# Fitting an antibody to a charged helix and its neighboring loop

How does an antibody grip a surface where acids and bases sit side by side? A charge that suits one residue may repel the next, and every buried polar group needs a partner to replace water. That was the problem posed by this site on a YlxR family protein from Mesomycoplasma. Every structure and effect on binding here came from computation, not experiment.

The target sequence: MKNNKSYSRKCIFTGEILEIDKLLRFTKNKSNIVIFDKDKNLQGRGSYLKNDFEIVTKALDKKSFNRSFKMNISKENYEELRKEVILFYGKN

The starting antibody Fv: VH: QVQLVQSGAELKKPGASVKLSCKASGYTFTDFYISWVKQATGQGLEWIGEIFPDTGRTYYNEKFKGRATLTADKSTSTAYMELRSLRSEDSAVYFCARGDDFNYFDIWGTGTTVTVSS VL: DIQMTQSPSSLSASVGDRVTITCKASDHINSKLAWYQQKPGQAPRLLISGASTLQTGVPSRFSGSGTGKDYTLTISSLQPEDFATYYCQQVLTTPYTFGGGTKVEIK

Modelled complex:
């Protein structure tokens, strides 16, 4: 039985269409906080970034979720996401 | 008007260091990456690295890693590139350029000529 | 690193000619490609972003096309002011590598 969760999404920073296993997922909760959905199991509308430390870091620098979630995301939220991304990639 | 103004020509001896400046005006300096590009006489363009002034985050071409240092001063809207342990092959024109939201270099400085001679 | 191979390295053409310059990436770059014009003694000027998006103030005789690894800059009717060197650049991932350049000389 083939896994039917094999699908593609667009990276909001590069515009590349990639299979889901090559992407990181971020979602916005009901308090308008963007959450790094490491396991891809949280509810809500997702925004996706290519699973690449440089791409993700640049997307956070450029505040890319403001456009994809159509709101101003706080500086504190971006700082927390940066910390989580650094931990996620944590090693060389 | 959006512009990048670069420092004047430099004459250096091998082994010395040089620090080039790139002053931005007409836009929000902290919103855009600044890249540095080398062009030796009669040669093509070579990307050195970039800095995001808001965070100080840098990315370097491996060829220049360890010799080039990129910094930015938010209070003066000025980006800097320091190139250490100069050699004759470092003689070139060095440009700064602004990367737009999609990393295209939409604004370029006028370039700074560095001459390294013994 | 993504290498950019640009051809030809130089060409001579007459005013009014159609000129085509090609750029091939060593890996797919998803149209994250720029074209620059550089005249002697000047900084490069961005002509085209996103492989095909003409920048403000750039004459409509310039156009860009391509996808994947293969990209083309076309000048539909060469003018005397188009004497310059042209560079492609990929901006998908660092290092943001340039093609080797194409020098366009007017006969």
């Amino acid at each position: 039985m083939k896994n039917n969760k094999s699908y593609s999404r667009k990276c909001i920073f590069t515009g590349e269409i990639l299979e889901i296993d090559k992407l990181l997922r971020f979602t916005k909760n009901k308090s308008n906080i963007v959450i790094f959905d490491k396991d891809k199991n949280l509810q809500g509308r997702g925004s996706y970034l290519k699973n690449d430390f440089e791409i993700v870091t640049k997307a956070l620098d450029k505040k890319s979720f403001n456009r994809s979630f159509k709101m101003n995301i706080s500086k504190e939220n971006y700082e927390e996401l940066r910390k989580e991304v650094i931990l996620f990639y944590g090693k060389n | 008007q959006v512009q990048l103004v670069q420092s004047g020509a430099e004459l250096k001896k091998p082994g010395a260091s040089v620090k080039l400046s790139c002053k931005a005006s007409g836009y929000t300096f902290t919103d855009f990456y600044i890249s540095w590009v080398k062009q030796a006489t009669g040669q093509g363009l070579e990307w050195i690295g970039e800095i995001f002034p808001d965070t100080g985050r840098t990315y370097y071409n491996e060829k220049f890693k360890g010799r080039a240092t990129l910094t930015a001063d938010k209070s003066t809207s000025t980006a800097y590139m320091e190139l250490r342990s100069l050699r004759s092959e470092d003689s070139a024109v060095y440009f700064c350029a602004r990367g737009d939201d999609f990393n295209y270099f939409d604004i370029w400085g006028t370039g700074t000529t560095v001459t390294v001679s013994s | 690193d993504i290498q950019m191979t640009q051809s030809p390295s130089s060409l001579s053409a007459s005013v009014g000619d159609r000129v085509t310059i090609t750029c091939k990436a060593s890996d797919h770059i998803n149209s994250k490609l720029a074209w620059y014009q550089q005249k002697p003694g000047q900084a490069p000027r961005l002509l085209i972003s996103g492989a095909s998006t003409l920048q403000t103030g750039v004459p409509s005789r310039f156009s860009g096309s391509g996808t994947g690894k293969d990209y083309t800059l076309t000048i539909s009717s060469l003018q005397p002011e188009d004497f310059a060197t042209y560079y492609c650049q990929q901006v998908l991932t660092t290092p943001y590598t340039f093609g080797g350049g194409t020098k366009v000389e007017i006969k």

I label antibody residues HC for heavy chain or LC for light chain, numbered sequentially along each chain; unlabeled residues belong to the target.

At the start, target K58 formed a salt bridge with HC E50 and a hydrogen bond with LC Y96. Along the same helix, E54 met LC T94, D61 met HC Y33, HC F52 and HC R57, and K62 paired with HC D101. Nearby, LC N30 and LC L92 lay against target T14 through E16.

## 1. HC F52H and LC K32F

In silico, HC F52H with LC K32F lowered affinity sharply. HC F52 had rested against target D61, while LC K32 had only grazed F13 and T14. The new design could not be placed reliably on the target. A smaller, more polar ring may have packed poorly on D61, but either substitution could have been responsible.

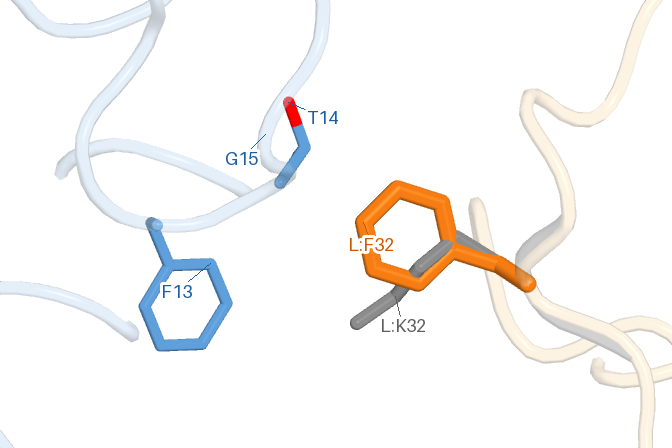
LC K32F is overlaid on the earlier pose near target F13, T14 and G15, with the old side chain gray, the new one orange and target residues blue. Dashes in these pictures mark polar contacts in a single prediction; a bond that most other predictions lack is treated as absent in the text.

## 2. HC D101Q and LC L92N

Incorporating HC D101Q and LC L92N greatly reduced predicted affinity. No dependable pose emerged, so I can only reason from the old contacts. Glutamine lacked the charge that had paired with target K62, and asparagine put a polar amide where leucine had packed against T14 and E16.

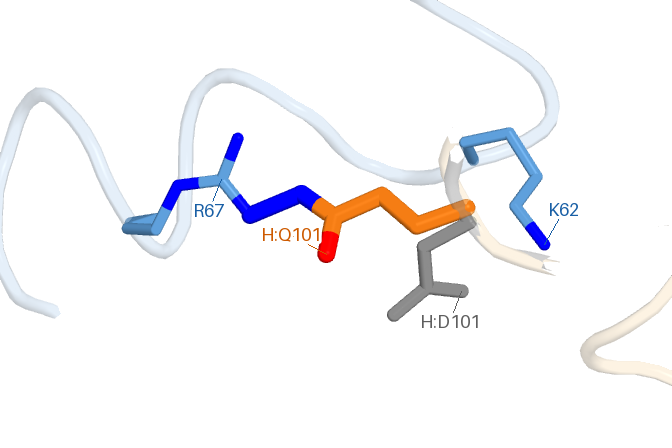
HC D101Q is shown with target K62 and R67.

## 3. HC D101W and LC L92H

As I read the prediction, HC D101W with LC L92H was a large loss for binding. The same salt bridge and packing were at stake, and again the pose was uncertain. Rings apparently served this pair of positions no better than amides had. The starting design remained the running best.

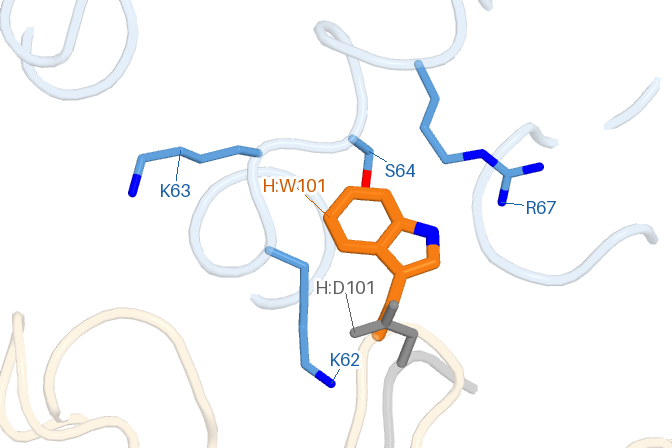
HC D101W appears with target K62, K63, S64 and R67.

## 4. HC D100T and LC K32R

Next came HC D100T with LC K32R; relative to the running best, computed binding improved. Where lysine had made only glancing contact, LC R32 hydrogen-bonded to the backbone of target F13 and T14 and packed against T14. HC F102 also settled against F13, while HC T100, like the aspartate before it, merely brushed K62. Arginine's broad array of donors suits backbone carbonyls, making it the likelier contributor, though it was never tried alone. Both substitutions were kept.

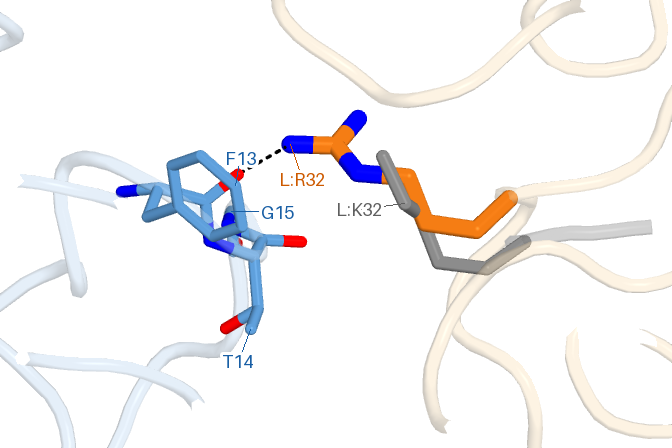
LC K32R is shown beside target F13, T14 and G15.

## 5. HC F52L and LC Y96R

HC F52L with LC Y96R was predicted to be highly detrimental to binding, and gave no trustworthy pose. LC Y96 had hydrogen-bonded to target K58, so arginine there plausibly set one positive charge against another. Leucine, meanwhile, removed the flat ring that had covered D61.

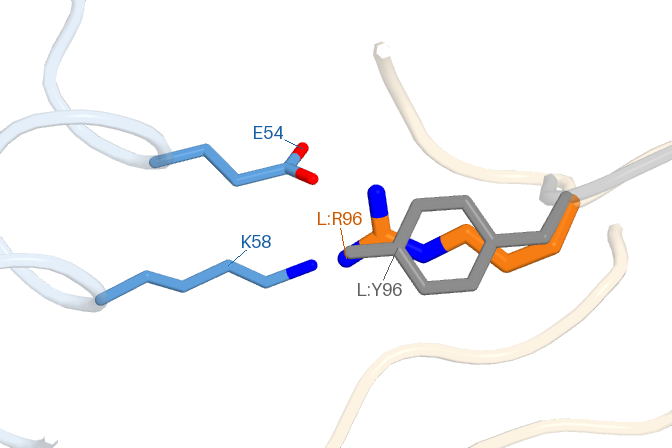
LC Y96R is laid onto the earlier pose beside target E54 and K58.

## 6. HC T100G and LC S31K

Applied to the running best, HC T100G with LC S31K favored binding in the model, and both were carried forward. HC G100 made a backbone hydrogen bond to target K62, and HC F102 gained packing against R67, although LC T94 lost its backbone hydrogen bond to E54. Glycine may have let the loop adjust in this setting. Neither serine nor lysine at LC 31 touched the target consistently, so contacts left its role unexplained.

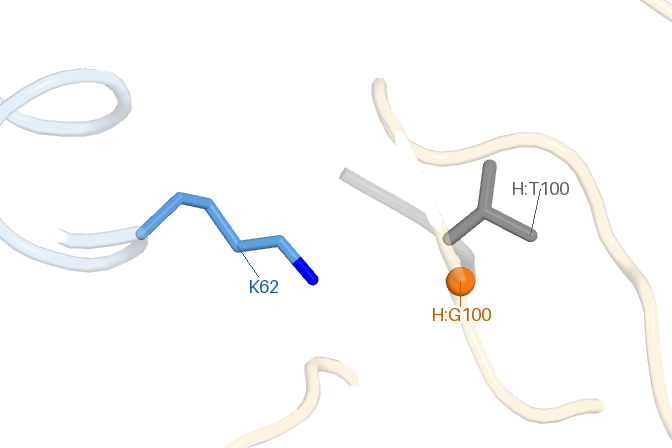
HC T100G is shown with target K62.

## 7. HC G100Q and LC N30R

In silico, HC G100Q with LC N30R cut affinity steeply. LC N30 had hydrogen-bonded to the backbone of target T14 and G15, and HC G100 had engaged K62. Longer side chains may have overshot these close contacts, but there was no reliable pose to check.

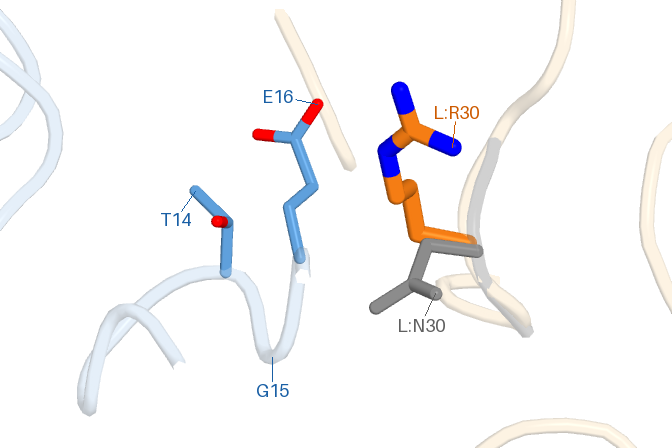
LC N30R is superimposed on the earlier pose with target T14, G15 and E16.

## 8. HC F32Y

Incorporating HC F32Y left predicted affinity about the same. Either ring only skimmed target K62, and the added hydroxyl found no partner on the target. The running best kept phenylalanine.

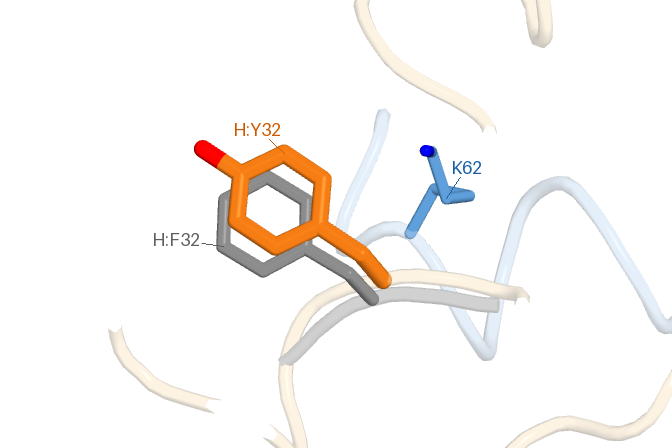
HC F32Y appears beside target K62.

## 9. HC G100L and LC Y96W

To my eye, HC G100L with LC Y96W was a major loss for modelled binding. Tryptophan removed the hydroxyl that had met target K58, and leucine added bulk where the loop backbone approached K62. Either could have disrupted the fit; the new pose was too uncertain to say.

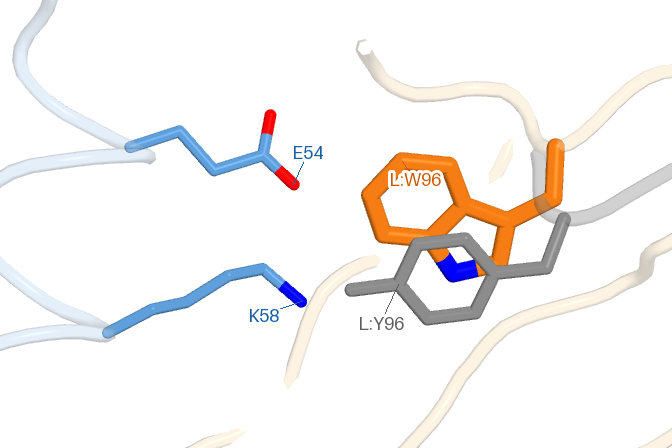
LC Y96W is shown with target E54 and K58.

## 10. HC F52Y and HC D101E

With HC F52Y and HC D101E, predicted binding deteriorated relative to the running best. HC Y52 still packed against target D61 and added a hydrogen bond to its backbone. But HC D101, which by now paired with R67, gave way to a glutamate with no lasting target contact. I suspect the lost salt bridge outweighed the new bond: preserving charge did not preserve geometry.

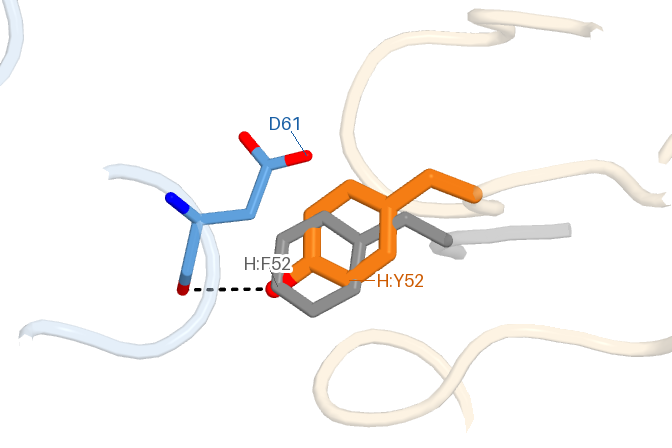
HC F52Y is shown beside target D61.

## 11. HC Y33W and HC D101Y

By the calculation, HC Y33W with HC D101Y was severely detrimental to binding, and no convincing pose appeared. HC Y33 had lain across target K58, D61 and K62 and hydrogen-bonded to D61, an arrangement tryptophan probably could not copy. Tyrosine at HC 101 also gave up the charge that had paired with R67.

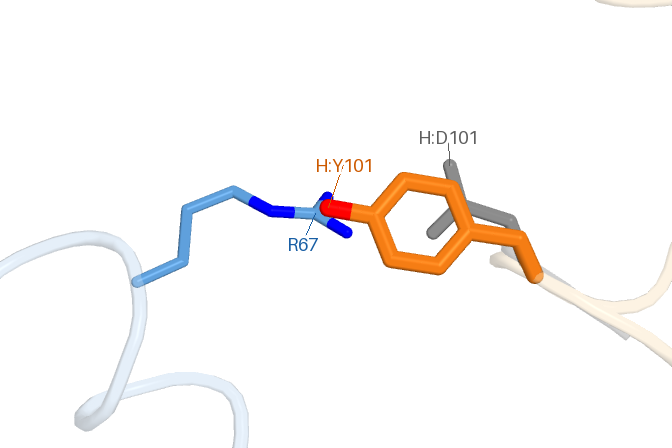
HC D101Y is laid onto the earlier pose near target R67.

## 12. HC G99E

Applied to the running best, HC G99E favored predicted binding and was kept. Glycine had offered target K62 only a backbone hydrogen bond; glutamate formed salt bridges with K58 and K62. HC N103 also gained hydrogen bonds to those lysines and packing against F13, while HC Y59 lost its packing on K58 and LC T94 its packing on E54. Here a single substitution earned the credit, probably by placing an acid between lysines one helical turn apart.

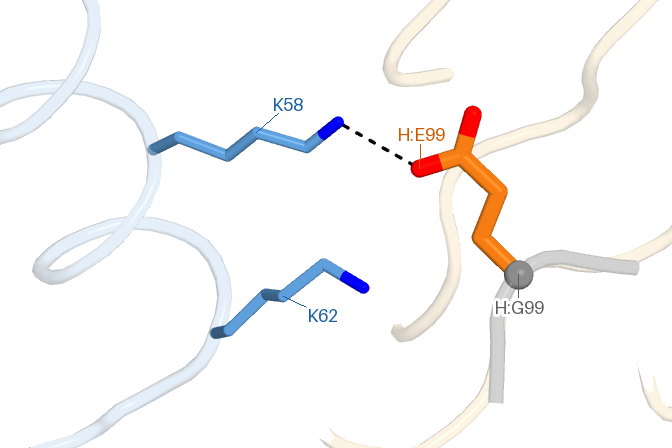
HC G99E appears with target K58 and K62.

## 13. HC T55S and HC G100T

In silico, HC T55S with HC G100T raised affinity, giving a new running best. HC T100 retained the backbone hydrogen bond to target K62, and HC 55 had no stable contact before or after. HC Y59 regained packing on K58, but HC E99 and HC N103 lost their bonds to that lysine, and HC N103 left F13. These contacts did not readily explain the gain.

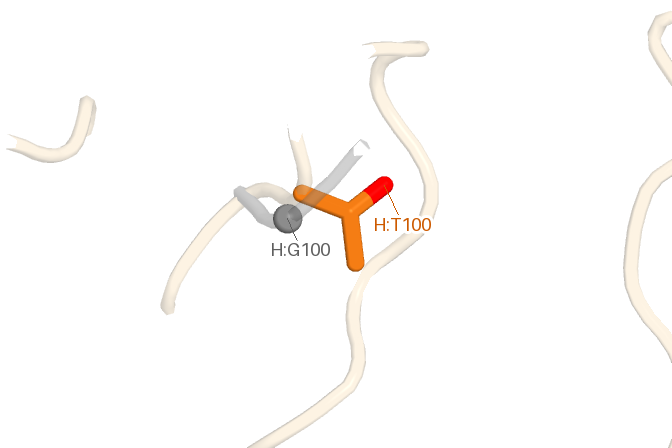
HC G100T is shown with no target residue close enough to draw.

## 14. HC F52I and HC Y59L

Incorporating HC F52I and HC Y59L reduced computed affinity drastically and left the pose unresolved. HC F52 had covered target D61, and HC Y59 had leaned on E54 and K58. Branched aliphatic side chains perhaps could not replace those broad aromatic faces.

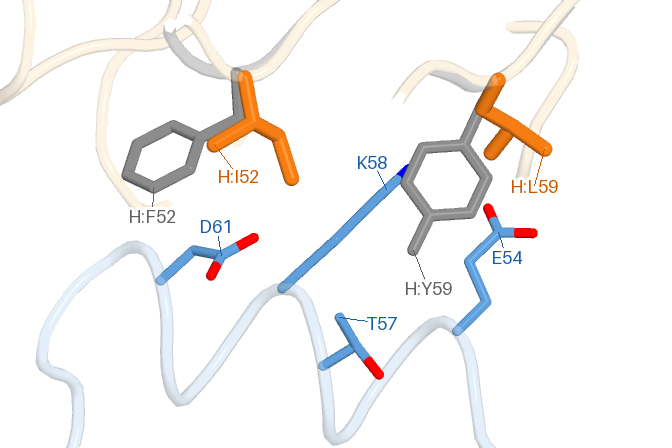
HC Y59L and HC F52I are overlaid on the earlier pose with target E54, T57, K58 and D61.

## 15. HC E50P and LC T94L

The way I saw it, HC E50P with LC T94L was a heavy predicted loss for binding, with no credible pose. Removing HC E50 might have eased repulsion from target E54, but it sacrificed the salt bridge to K58, and proline may have distorted the backbone. Leucine also lacked the hydroxyl that LC T94 had offered E54.

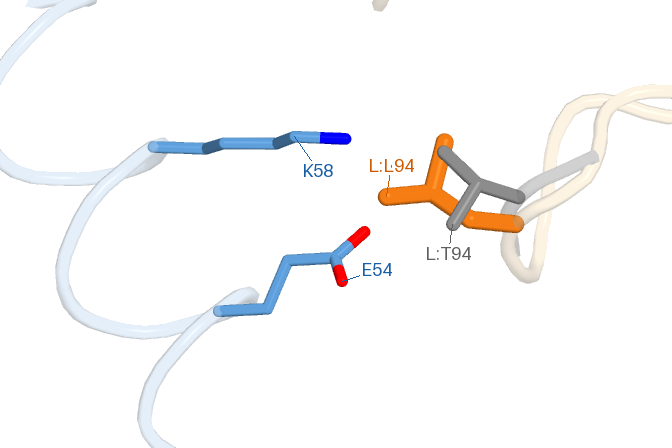
LC T94L is placed on the earlier pose beside target E54 and K58.

## 16. HC D101P

With HC D101P, modelled binding persisted essentially unchanged, and the running best stood. Proline gave up the salt bridge to target R67 and only brushed F13 and K62, while HC F102 lost its packing on F13. The contacts did not explain this tolerance, which cautioned against blaming earlier losses, including design 10, on that salt bridge alone.

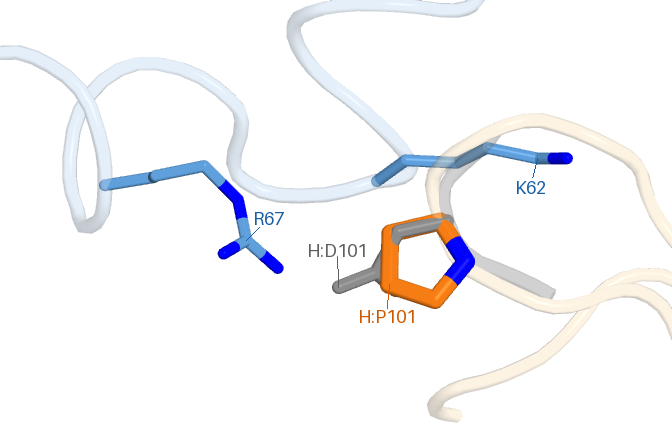
HC D101P is shown with target K62 and R67.

## What this target wanted

The overall best was design 13, predicted to bind far better than the start. It carried HC T55S, HC G99E, HC D100T, LC S31K and LC K32R.

Its sequence: VH: QVQLVQSGAELKKPGASVKLSCKASGYTFTDFYISWVKQATGQGLEWIGEIFPDSGRTYYNEKFKGRATLTADKSTSTAYMELRSLRSEDSAVYFCARETDFNYFDIWGTGTTVTVSS VL: DIQMTQSPSSLSASVGDRVTITCKASDHINKRLAWYQQKPGQAPRLLISGASTLQTGVPSRFSGSGTGKDYTLTISSLQPEDFATYYCQQVLTTPYTFGGGTKVEIK

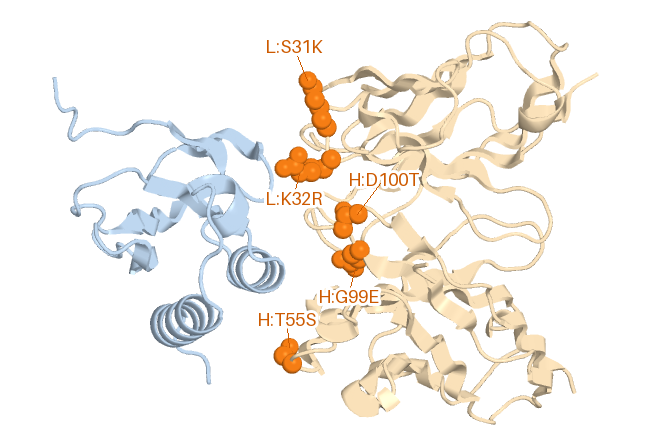
The final complex shows the target in pale blue, the antibody in pale orange and side chains that differ from the start as orange spheres.

The predictions favored acids facing the target's lysines, with HC E50 at K58 and, most clearly, HC E99 at K62. Aromatics at HC 33, HC 52 and HC 59 covered the helix, HC R57 paired with D61, and hydroxyls at LC 94 and LC 96 met E54 and K58. Beside the helix, the donors LC N30 and LC R32 engaged the backbone of F13 through G15, while LC L92 and HC F102 supplied hydrophobic packing.

They also favored glycine or threonine at HC 100, and tolerated proline in place of aspartate at HC 101. They disfavored designs that traded the contacting aromatics for aliphatics, removed K58's partners at HC 50 or LC 96, or put long side chains at HC 100 or LC 30. Those warnings came from paired substitutions, so they applied most firmly to the combinations tried.